The binder covers a helical face of a RinA family phage transcriptional activator from Succiniclasticum, where aliphatic side chains lie among charged and polar ones. The target sequence may represent a single domain of that protein. All structures, and all gains, losses and ties described here, are computed estimates rather than measurements.

Target sequence: MGAVELLKQAYYIDVRIDNKLEQMEALNALATKATTTFGNEPVSGTRDVHKREETICKIVDLQNEINADIDSLVDLKRELRKTIESIPNVDYRTVLELRYLNFRKWEEIAVTMGYRLRNVHYIHDKAIEYLDGEKE

Starting minibinder, 81 residues: MSEVIEKFAKAYEYIKEVAEEVAKTNGELAEDLRTILRLADRLLLRYVKSYEENGGDPMFYLLAPVLIYVADKIVSYLRSR

Modelled complex:
Amino acid sequence: MGAVELLKQAYYIDVRIDNKLEQMEALNALATKATTTFGNEPVSGTRDVHKREETICKIVDLQNEINADIDSLVDLKRELRKTIESIPNVDYRTVLELRYLNFRKWEEIAVTMGYRLRNVHYIHDKAIEYLDGEKE
Amino acid sequence: MSEVIEKFAKAYEYIKEVAEEVAKTNGELAEDLRTILRLADRLLLRYVKSYEENGGDPMFYLLAPVLIYVADKIVSYLRSR
């Protein structure tokens, strides 16, 4: 696995957590809405009970998945920090830290470092080249 | 119910403050805690929006795993001292 793919794994986990949080919110809203509708009508049959139970199970599953993803994210970021800290060039470290540990957008990185966006991408490419050469 | 959730959110804020103070003395722990607290802040933001829009506390259960994880990291740090 190349350096870019390894560095991206932390971001992928972070996005996955956010997506699961969004899914959990949607499922929770559905469970609440179904209960409200149910209370305004005659008691419905077994189908509605099973659907509500199924929704709650999905919420619990997502909670467990999010917890596991948090563990993975913390561990992975620790490993990435060690890798980035081994880089002697300050600009290389700064770009990689802002991008892959702090999940900043390229435009934000450019503003923070006082560089043009094109120069940030150049520094990033050089930092990746350094890491790919070091993995030998 | 609202009072219980308000107290839980307050306790979360105190744990966050303790984590920030501990982070001042340990840079590696600071990065771990920063990761977790960024996620916790997203959970808190979603909780506030849900409370304002729906008047309920549907996201309360999402904060507990994060608070436990933060507490575990803080305890681990204190034990390693």
């Amino acid at each position: 696995m190349g350096a870019v793919e390894l560095l991206k794994q932390a971001y992928y986990i972070d996005v996955r957590i956010d997506n699961k949080l969004e899914q959990m919110e949607a499922l929770n809203a559905l469970a609440t809405k179904a209960t409200t509708t149910f209370g305004n009508e005659p008691v419905s049959g077994t189908r509605d009970v099973h659907k509500r139970e199924e929704t709650i199970c999905k919420i619990v599953d997502l909670q467990n998945e999010i917890n596991a993803d948090i563990d993975s994210l913390v561990d992975l970021k620790r490993e990435l920090r060690k890798t980035i800290e081994s880089i002697p060039n300050v600009d290389y470290r700064t770009v990689l830290e802002l991008r892959y540990l702090n999940f900043r957008k390229w435009e934000e990185i450019a503003v923070t470092m006082g560089y043009r966006l094109r120069n940030v991408h150049y520094i990033h490419d050089k930092a990746i080249e350094y890491l790919d050469g070091e993995k030998e | 119910m609202s009072e219980v959730i308000e107290k839980f959110a307050k306790a979360y804020e105190y744990i966050k403050e303790v984590a920030e103070e501990v982070a001042k003395t340990n840079g590696e722990l600071a990065e771990d805690l920063r990761t977790i607290l960024r996620l916790a802040d997203r959970l808190l933001l979603r909780y506030v929006k849900s409370y304002e829009e729906n008047g309920g506390d549907p996201m309360f259960y999402l904060l507990a795993p994060v608070l436990i994880y933060v507490a575990d990291k803080i305890v681990s740090y204190l034990r390693s001292r």

The starting design meets the target through its second and third helices, and is the current lead at the outset. Each candidate is built on the current lead and compared with it. Substitutions always refer to the binder.

T35S changes a helix 2 threonine that rests against target L73, V74 and K77 and hydrogen-bonds to K77. Modelled with the target, the variant appears to be a weaker binder. It has no reliable placement. Serine keeps the hydroxyl but lacks the methyl group, which suggests that nonpolar packing matters here.

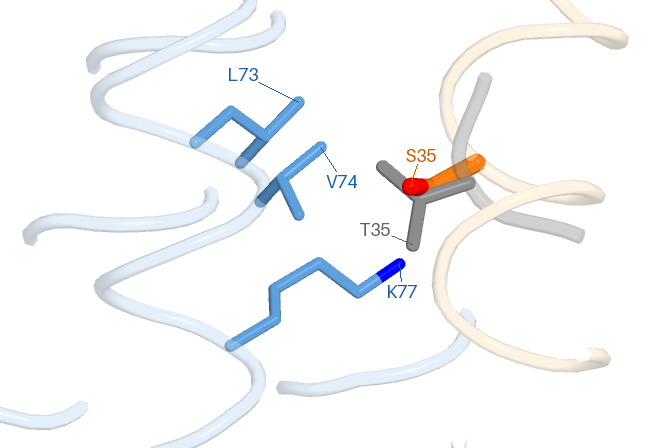
T35S on the earlier design's pose near target L73, V74 and K77, with the old side chain gray, the new one orange and target residues blue. Only one of the repeated predictions is pictured each time, with dashes for its possible hydrogen bonds; the text follows the consensus of the predictions, so the two can differ.

L62A shortens a helix 3 leucine that contacts target M24. The substitution is predicted to strengthen binding and is carried forward. A62 touches target M24 and N28, and its backbone hydrogen-bonds to Q63. Binder V66 and L39 gain contact with target Q63 and L73, respectively, while L39 leaves target I17 and Y69 leaves target I70. The smaller side chain probably lets helix 3 settle closer.

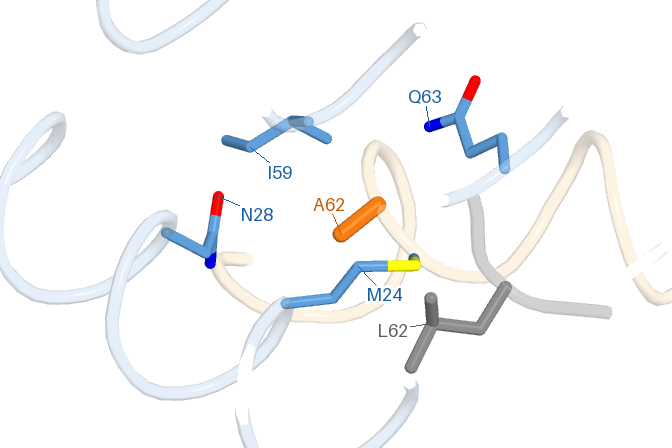
L62A near target M24, N28, I59 and Q63, with the old binder placed on the new pose.

R42Q+P65A+K73F replaces an arginine paired with target D14 and D18, a proline against target Q63 and a lysine paired with target D71. Predicted binding moves sharply downward. No dependable pose emerges. Removing positive charges that face target carboxylates is a plausible cause, although the substitutions are not separated.

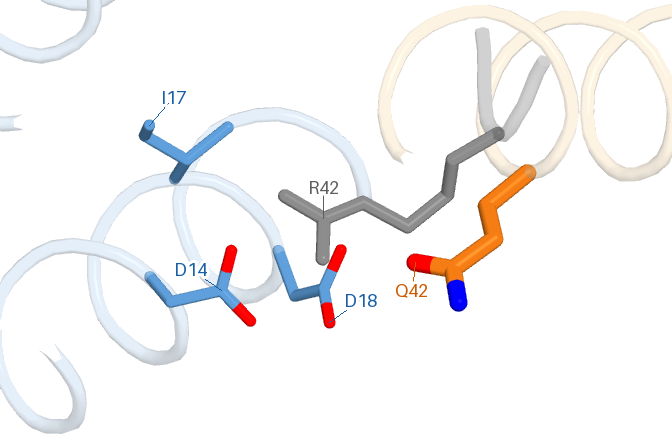
R42Q on the earlier design's pose, with target D14, I17 and D18.

In D32Y+M59L+Y69L, the original aspartate forms salt bridges with target R78 and R81, and the methionine lies against target E25 and N28. The tyrosine contacts target N67 and D71, hydrogen-bonding to the latter. The binder's computed grip is greatly loosened. Its position becomes uncertain, perhaps because a charge partner and a hydrogen-bond donor disappear together.

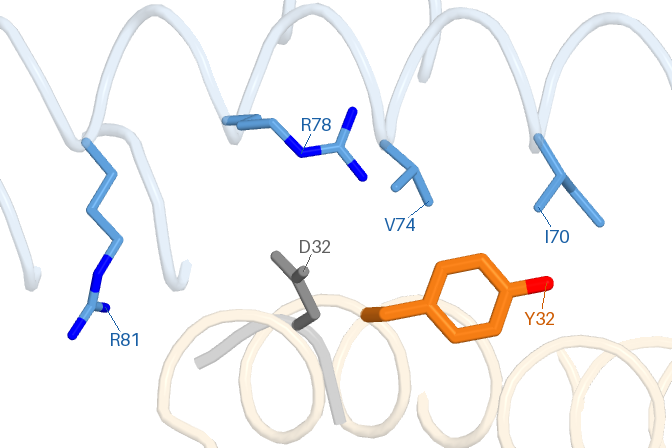
D32Y with target I70, V74, R78 and R81.

G56E places glutamate in the loop between helices 2 and 3, where glycine has no persistent target contact. In prediction, the candidate underperforms the current lead. E56 also stays clear of the target, and binder Y69 regains contact with target I70. The contacts do not explain the decline, but the loop may need a backbone shape that glycine adopts more readily.

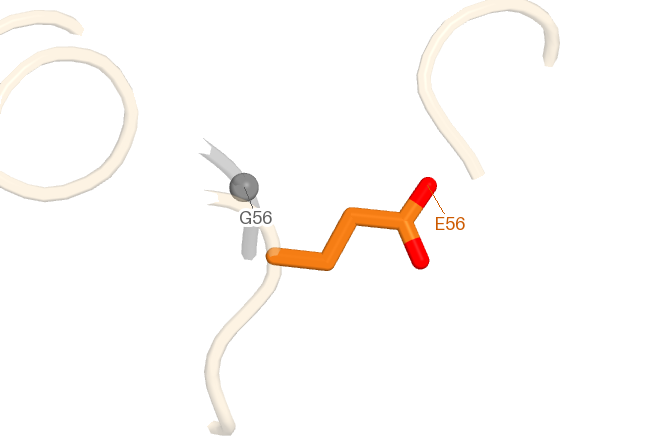
G56E, with no target residue close enough to draw.

R38D+L39A+Y69E changes an arginine near the like charges of target K77 and R104, a leucine against target I70 and L73, and the tyrosine bonded to target D71. The modelled variant appears to be a much weaker binder. It cannot be placed with confidence. Any relief of repulsion at position 38 may be outweighed by lost packing at 39 and a new negative charge near target D71.

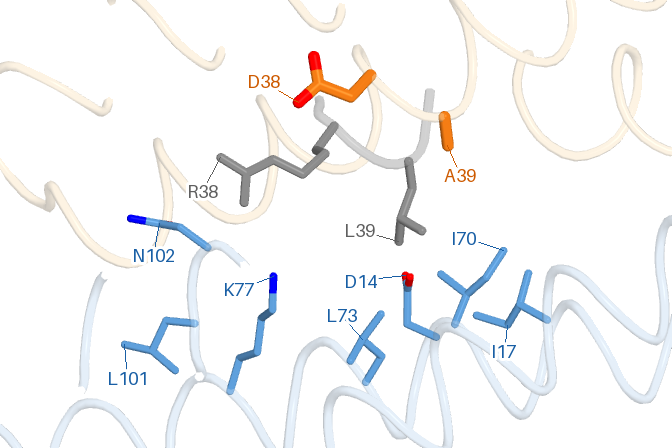
R38D+L39A on the earlier design's pose, with target residues including I17, I70, L73 and K77.

L43I+P58A+P65E alters a leucine against target L21 and both prolines of helix 3. P58 makes a backbone hydrogen bond to target N28, and P65 touches target Q63. Together the substitutions are predicted to strengthen binding greatly, and all three enter the current lead.

The pose shifts, with I43 still on target L21, A58 grazing N28 and I59, and E65 lying against V60 and Q63. Binder Y47 now packs against target L21 and M24 and hydrogen-bonds to Q63, while binder T35, M59 and A62 give up packing with target K77, E25 and N28, respectively. Removing the prolines may regularize helix 3 and help bring Y47 into the interface, but no single substitution can be credited.

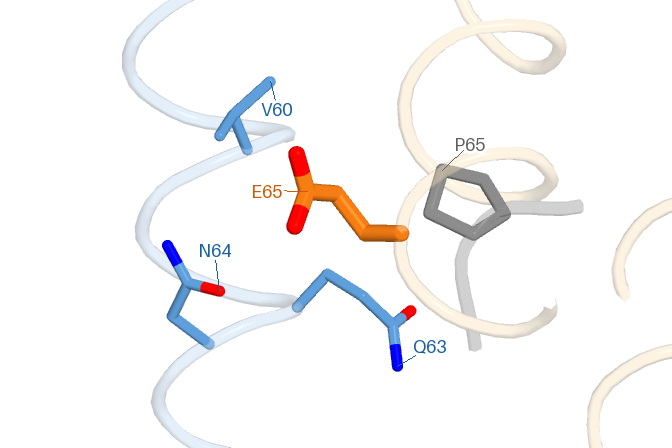
P65E with target V60, Q63 and N64.

E31M+I43V+V66A replaces residues that lie against target R81, L21 and Q63, respectively. The predicted direction of binding is downward. M31 and V43 keep their partners, but A66 only brushes target Q63, and binder R46 loses its salt bridge to target D18. Shorter side chains at 43 and 66 probably fill the interface less well.

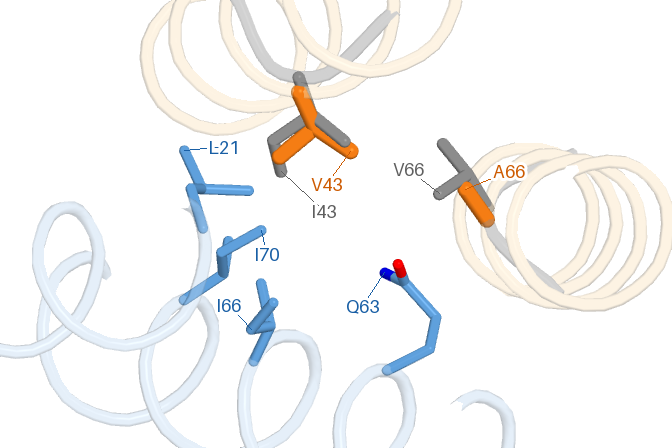
I43V+V66A with target L21, Q63, I66 and I70.

E31D+R42E+R46E shortens the glutamate beside target R81 and reverses the charge of two arginines. R42 pairs with target D14, while R46 pairs with target D18 and E25 and rests on L21. The expected grip is much looser. No trustworthy pose remains, consistent with repulsion between the new glutamates and this acidic stretch of the target.

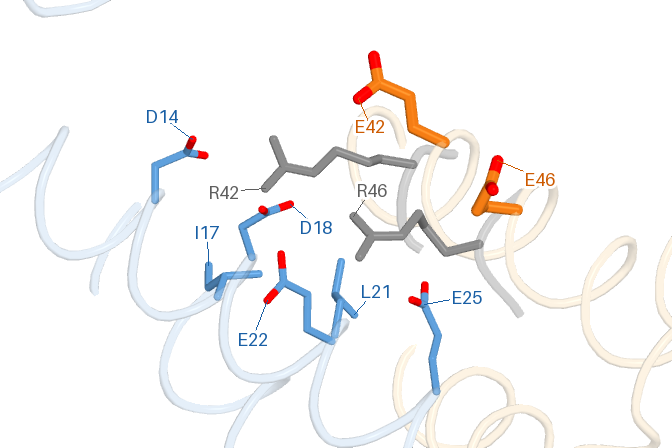
R42E+R46E on the earlier design's pose, with target residues including D14, D18, L21 and E25.

R38Q+S50K+Y69I changes the arginine near target K77 and a serine hydrogen-bonded to target N28. It also replaces the tyrosine that covers target N67, I70 and D71 and bonds to D71. The candidate is computed to fall behind the current lead. In a shifted pose, K50 pairs with target E25, but Q38 and I69 make only glancing contacts. Binder R46 loses that E25 pairing, and both R46 and Y47 lose packing against target L21. The new salt bridge apparently does not repay these losses.

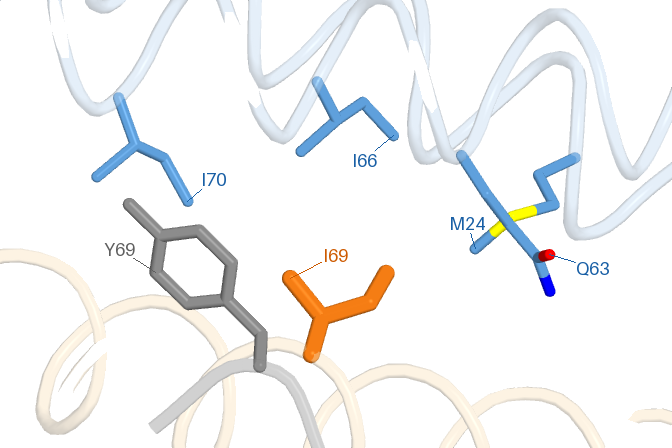
Y69I near target M24, Q63, I66 and I70, with the old binder placed on the new pose.

S50N+A58L+K73E replaces the serine bonded to target N28, the alanine grazing target N28 and I59, and the lysine paired with target D71. This variant looks far weaker in the modelled complex. It adopts a different pose, with L58 against target E65, E73 against target F38 and N50 without a lasting contact. Charge reversal opposite target D71 may disfavor the original arrangement.

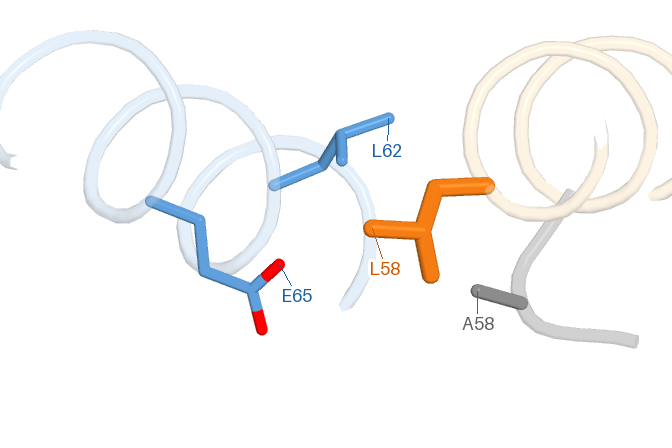
A58L near target L62 and E65, with the old binder placed on the new pose.

E28Q+I43L+R46P changes a glutamate against target R78, the isoleucine on target L21, and the arginine that spans target D18, L21 and E25. These substitutions are predicted to weaken binding. Q28 stays on target R78 and L43 touches L21 and I66, but P46 makes no sustained contact. Proline gives up the arginine's interactions and may also distort helix 2.

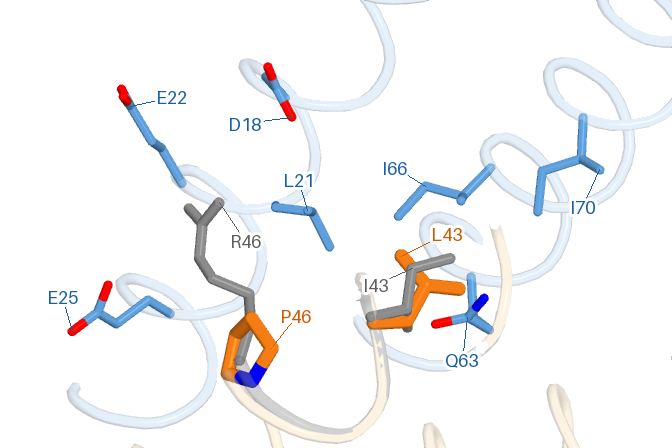
I43L+R46P with target residues including D18, L21, E25 and I66.

E28D+E31D+Y61D puts aspartate in place of residues that contact target R78, R81 and I56, respectively. Computed binding falls steeply. The pose shifts, D28 and D31 both pair with target R81, and D61 only skims Q63. Binder T35 and L39 gain some packing, but Y47 loses its contacts with target L21, M24 and Q63. Losing the packing of both tyrosines probably outweighs the added salt bridges.

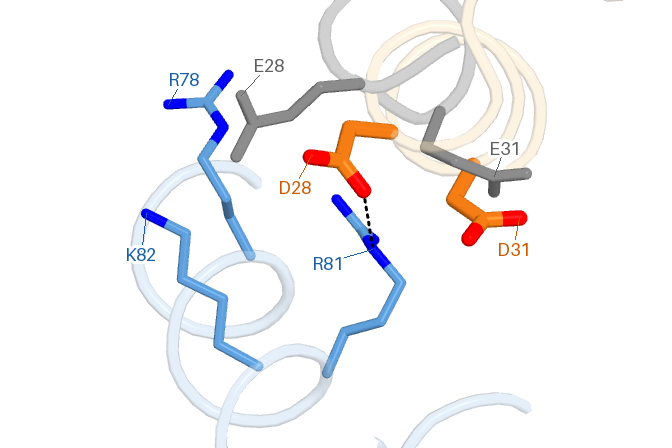
E28D+E31D with target R78, R81 and K82.

G56E is next applied to the lead that carries L43I+P58A+P65E, where the loop glycine still has no stable target contact. The predicted grip is greatly loosened. E56 again remains unengaged, while binder D57 gains contact with target N28 and R46 loses its pairing with target D18. A decline in both backgrounds supports an indirect effect through loop geometry or added negative charge.

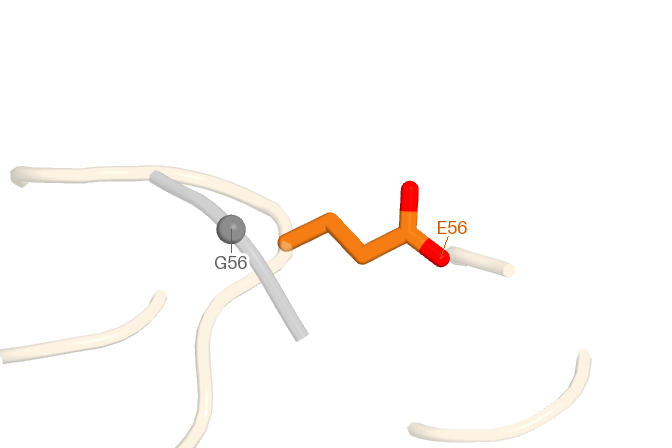
G56E, shown without target residues because none lies close enough.

E28D+S50A+E65L alters the glutamate against target R78, the serine bonded to target N28 and the glutamate against target V60 and Q63. The candidate is predicted to perform about like the current lead, and is not carried forward. D28 forms a salt bridge with target R78, A50 lightly touches E25 and N28, and L65 keeps the contacts with V60 and Q63. Position 65 seems not to require a negative charge, and the new salt bridge may offset the lost hydrogen bond.

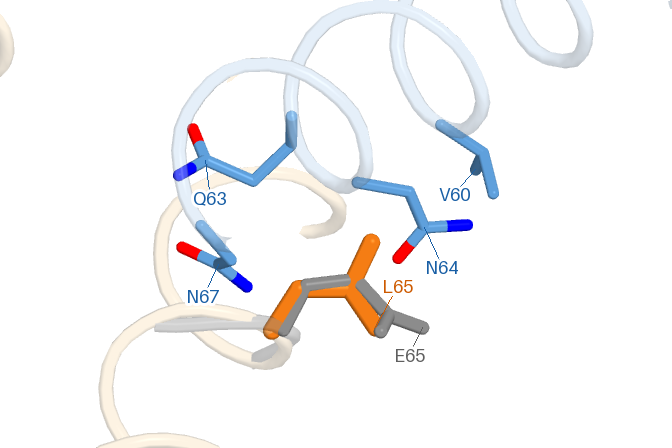
E65L with target V60, Q63, N64 and N67.

D32E+I43E+A58D changes the aspartate that touches target V74 and pairs with R78, the isoleucine on target L21 and the alanine near target N28 and I59. The modelled variant is seemingly a weaker binder. It takes a different pose in which none of the new residues holds a target contact. Burying carboxylates against nonpolar target L21 and I59 would be costly, which may explain the move.

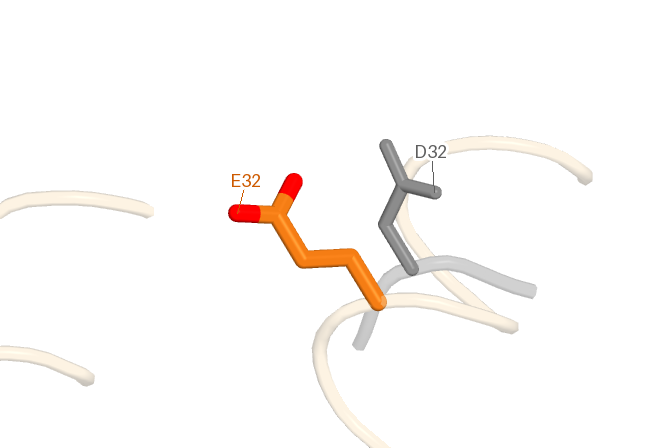
D32E with the old binder placed on the new pose and no target residue near enough to draw.

R42K+R46H+N54W replaces the arginine paired with target D14, the arginine spanning target D18, L21 and E25, and an asparagine against target A29 at the end of helix 2. The combination is predicted to strengthen binding and becomes the current lead.

K42 pairs with target D18, and H46 keeps the L21 contact without the salt bridges. W54 covers target A29 and T32 and hydrogen-bonds to E25. Binder S50 also bonds to target E25, while binder T35 gains packing on target L73 and a hydrogen bond to K77. The indole plausibly extends the buried surface, and the acidic target residues D18 and E25 find new partners, though the individual contributions are unresolved.

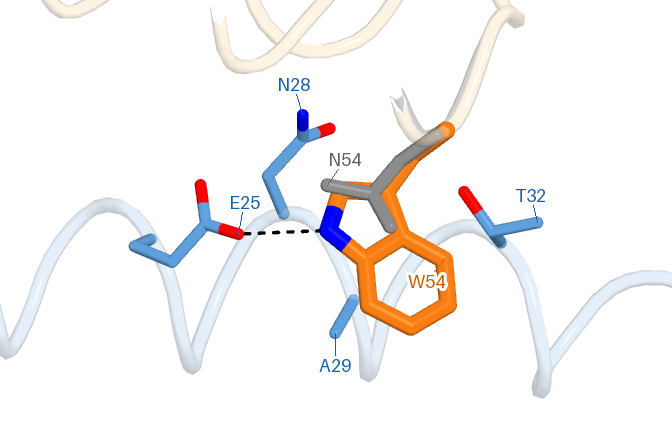
N54W with target E25, N28, A29 and T32.

L39K+A58F+E65K changes the leucine on target I17 and I70, the alanine skimming target N28, A31, I56 and I59, and the glutamate on target V60 and Q63. Predicted binding shows essentially no movement, and the current lead stands.

K39 packs against target I17, I70 and L73 while reaching D14 and D18 with its charge. F58 contacts target A31, T55, I56 and I59, and K65 keeps the old packing and adds a hydrogen bond to N64. Binder T35 and S50 lose hydrogen bonds to target K77 and N28, respectively, and binder M59 leaves target I59. The gains and losses may cancel.

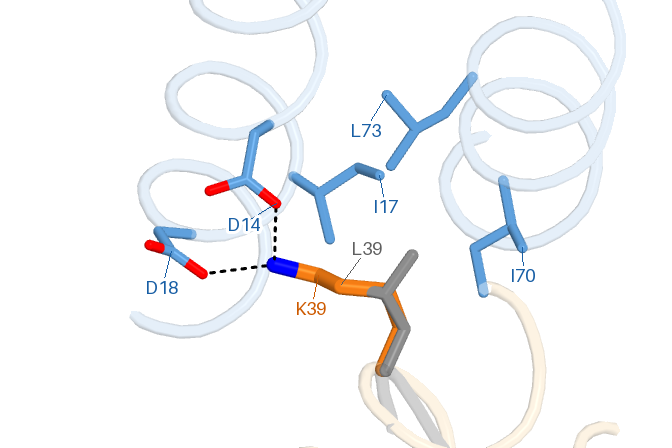
L39K with target D14, I17, D18, I70 and L73.

E31M+R38A+E65Q replaces the glutamate against target R81, the arginine near target K77 and the glutamate against target V60 and Q63. The computed grip is much looser. M31 touches target K77, R81 and L101, A38 has no steady partner, and Q65 only grazes Q63 and N67. Binder K42 gains a salt bridge to target D14, but Y47 loses its contacts with target L21, M24 and Q63. That loss may account for the decline, although it is unclear which substitution causes it.

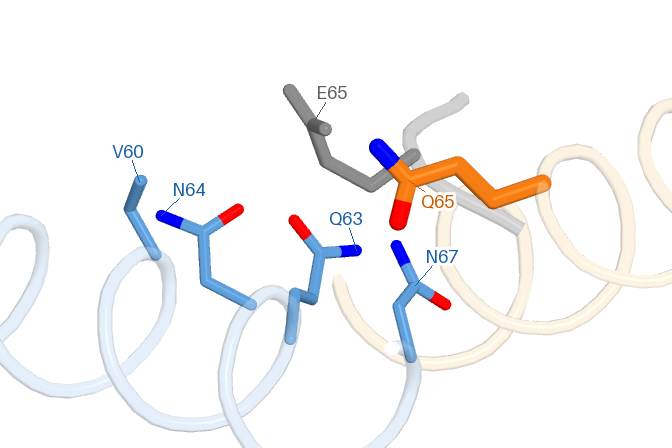
E65Q with target V60, Q63, N64 and N67.

The best design overall carries R42K+L43I+R46H+N54W+P58A+L62A+P65E. It is predicted to bind far better than the starting design, with a confidently modelled interface.

Final sequence: MSEVIEKFAKAYEYIKEVAEEVAKTNGELAEDLRTILRLADKILLHYVKSYEEWGGDAMFYALAEVLIYVADKIVSYLRSR

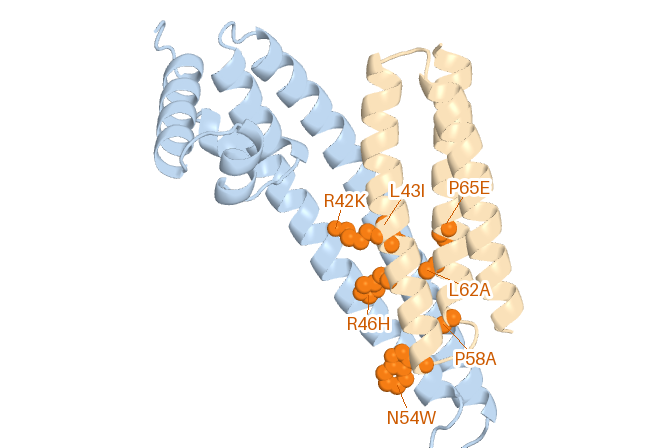
The final complex, with the target pale blue, the binder pale orange and side chains that differ from the start as orange spheres.

For this target, the predictions favor a nonpolar center with matched charges around it. Target L21 and M24 are covered by binder I43, H46, Y47 and a small A62, and Y47 also bonds to target Q63. Every candidate that loses Y47 packing is predicted to bind less well. Target I17, I70, L73 and V74 suit threonine at binder position 35 and a side chain with a long aliphatic portion at 39, either leucine or, in one combination, lysine.

Around this center, the models favor positive residues at binder positions 42 and 73, opposite target D18 and D71, and acidic residues at 28 and 32, opposite target R78. The best design also keeps tyrosines at 61 and 69, against target I56 and D71, and places tryptophan at 54 over target A29 and T32. Positions 58 and 65 accept varied side chains in some combinations, and the largest predicted gain comes as both lose proline, alongside L43I.

The predictions argue against serine at binder position 35 and glutamate in place of loop G56, each tested alone. Evidence from combined substitutions also disfavors acidic residues at 42, 43, 46 or 73, proline within helix 2, and removal of Y69. Added salt bridges bring no predicted benefit in the candidates that lose central packing.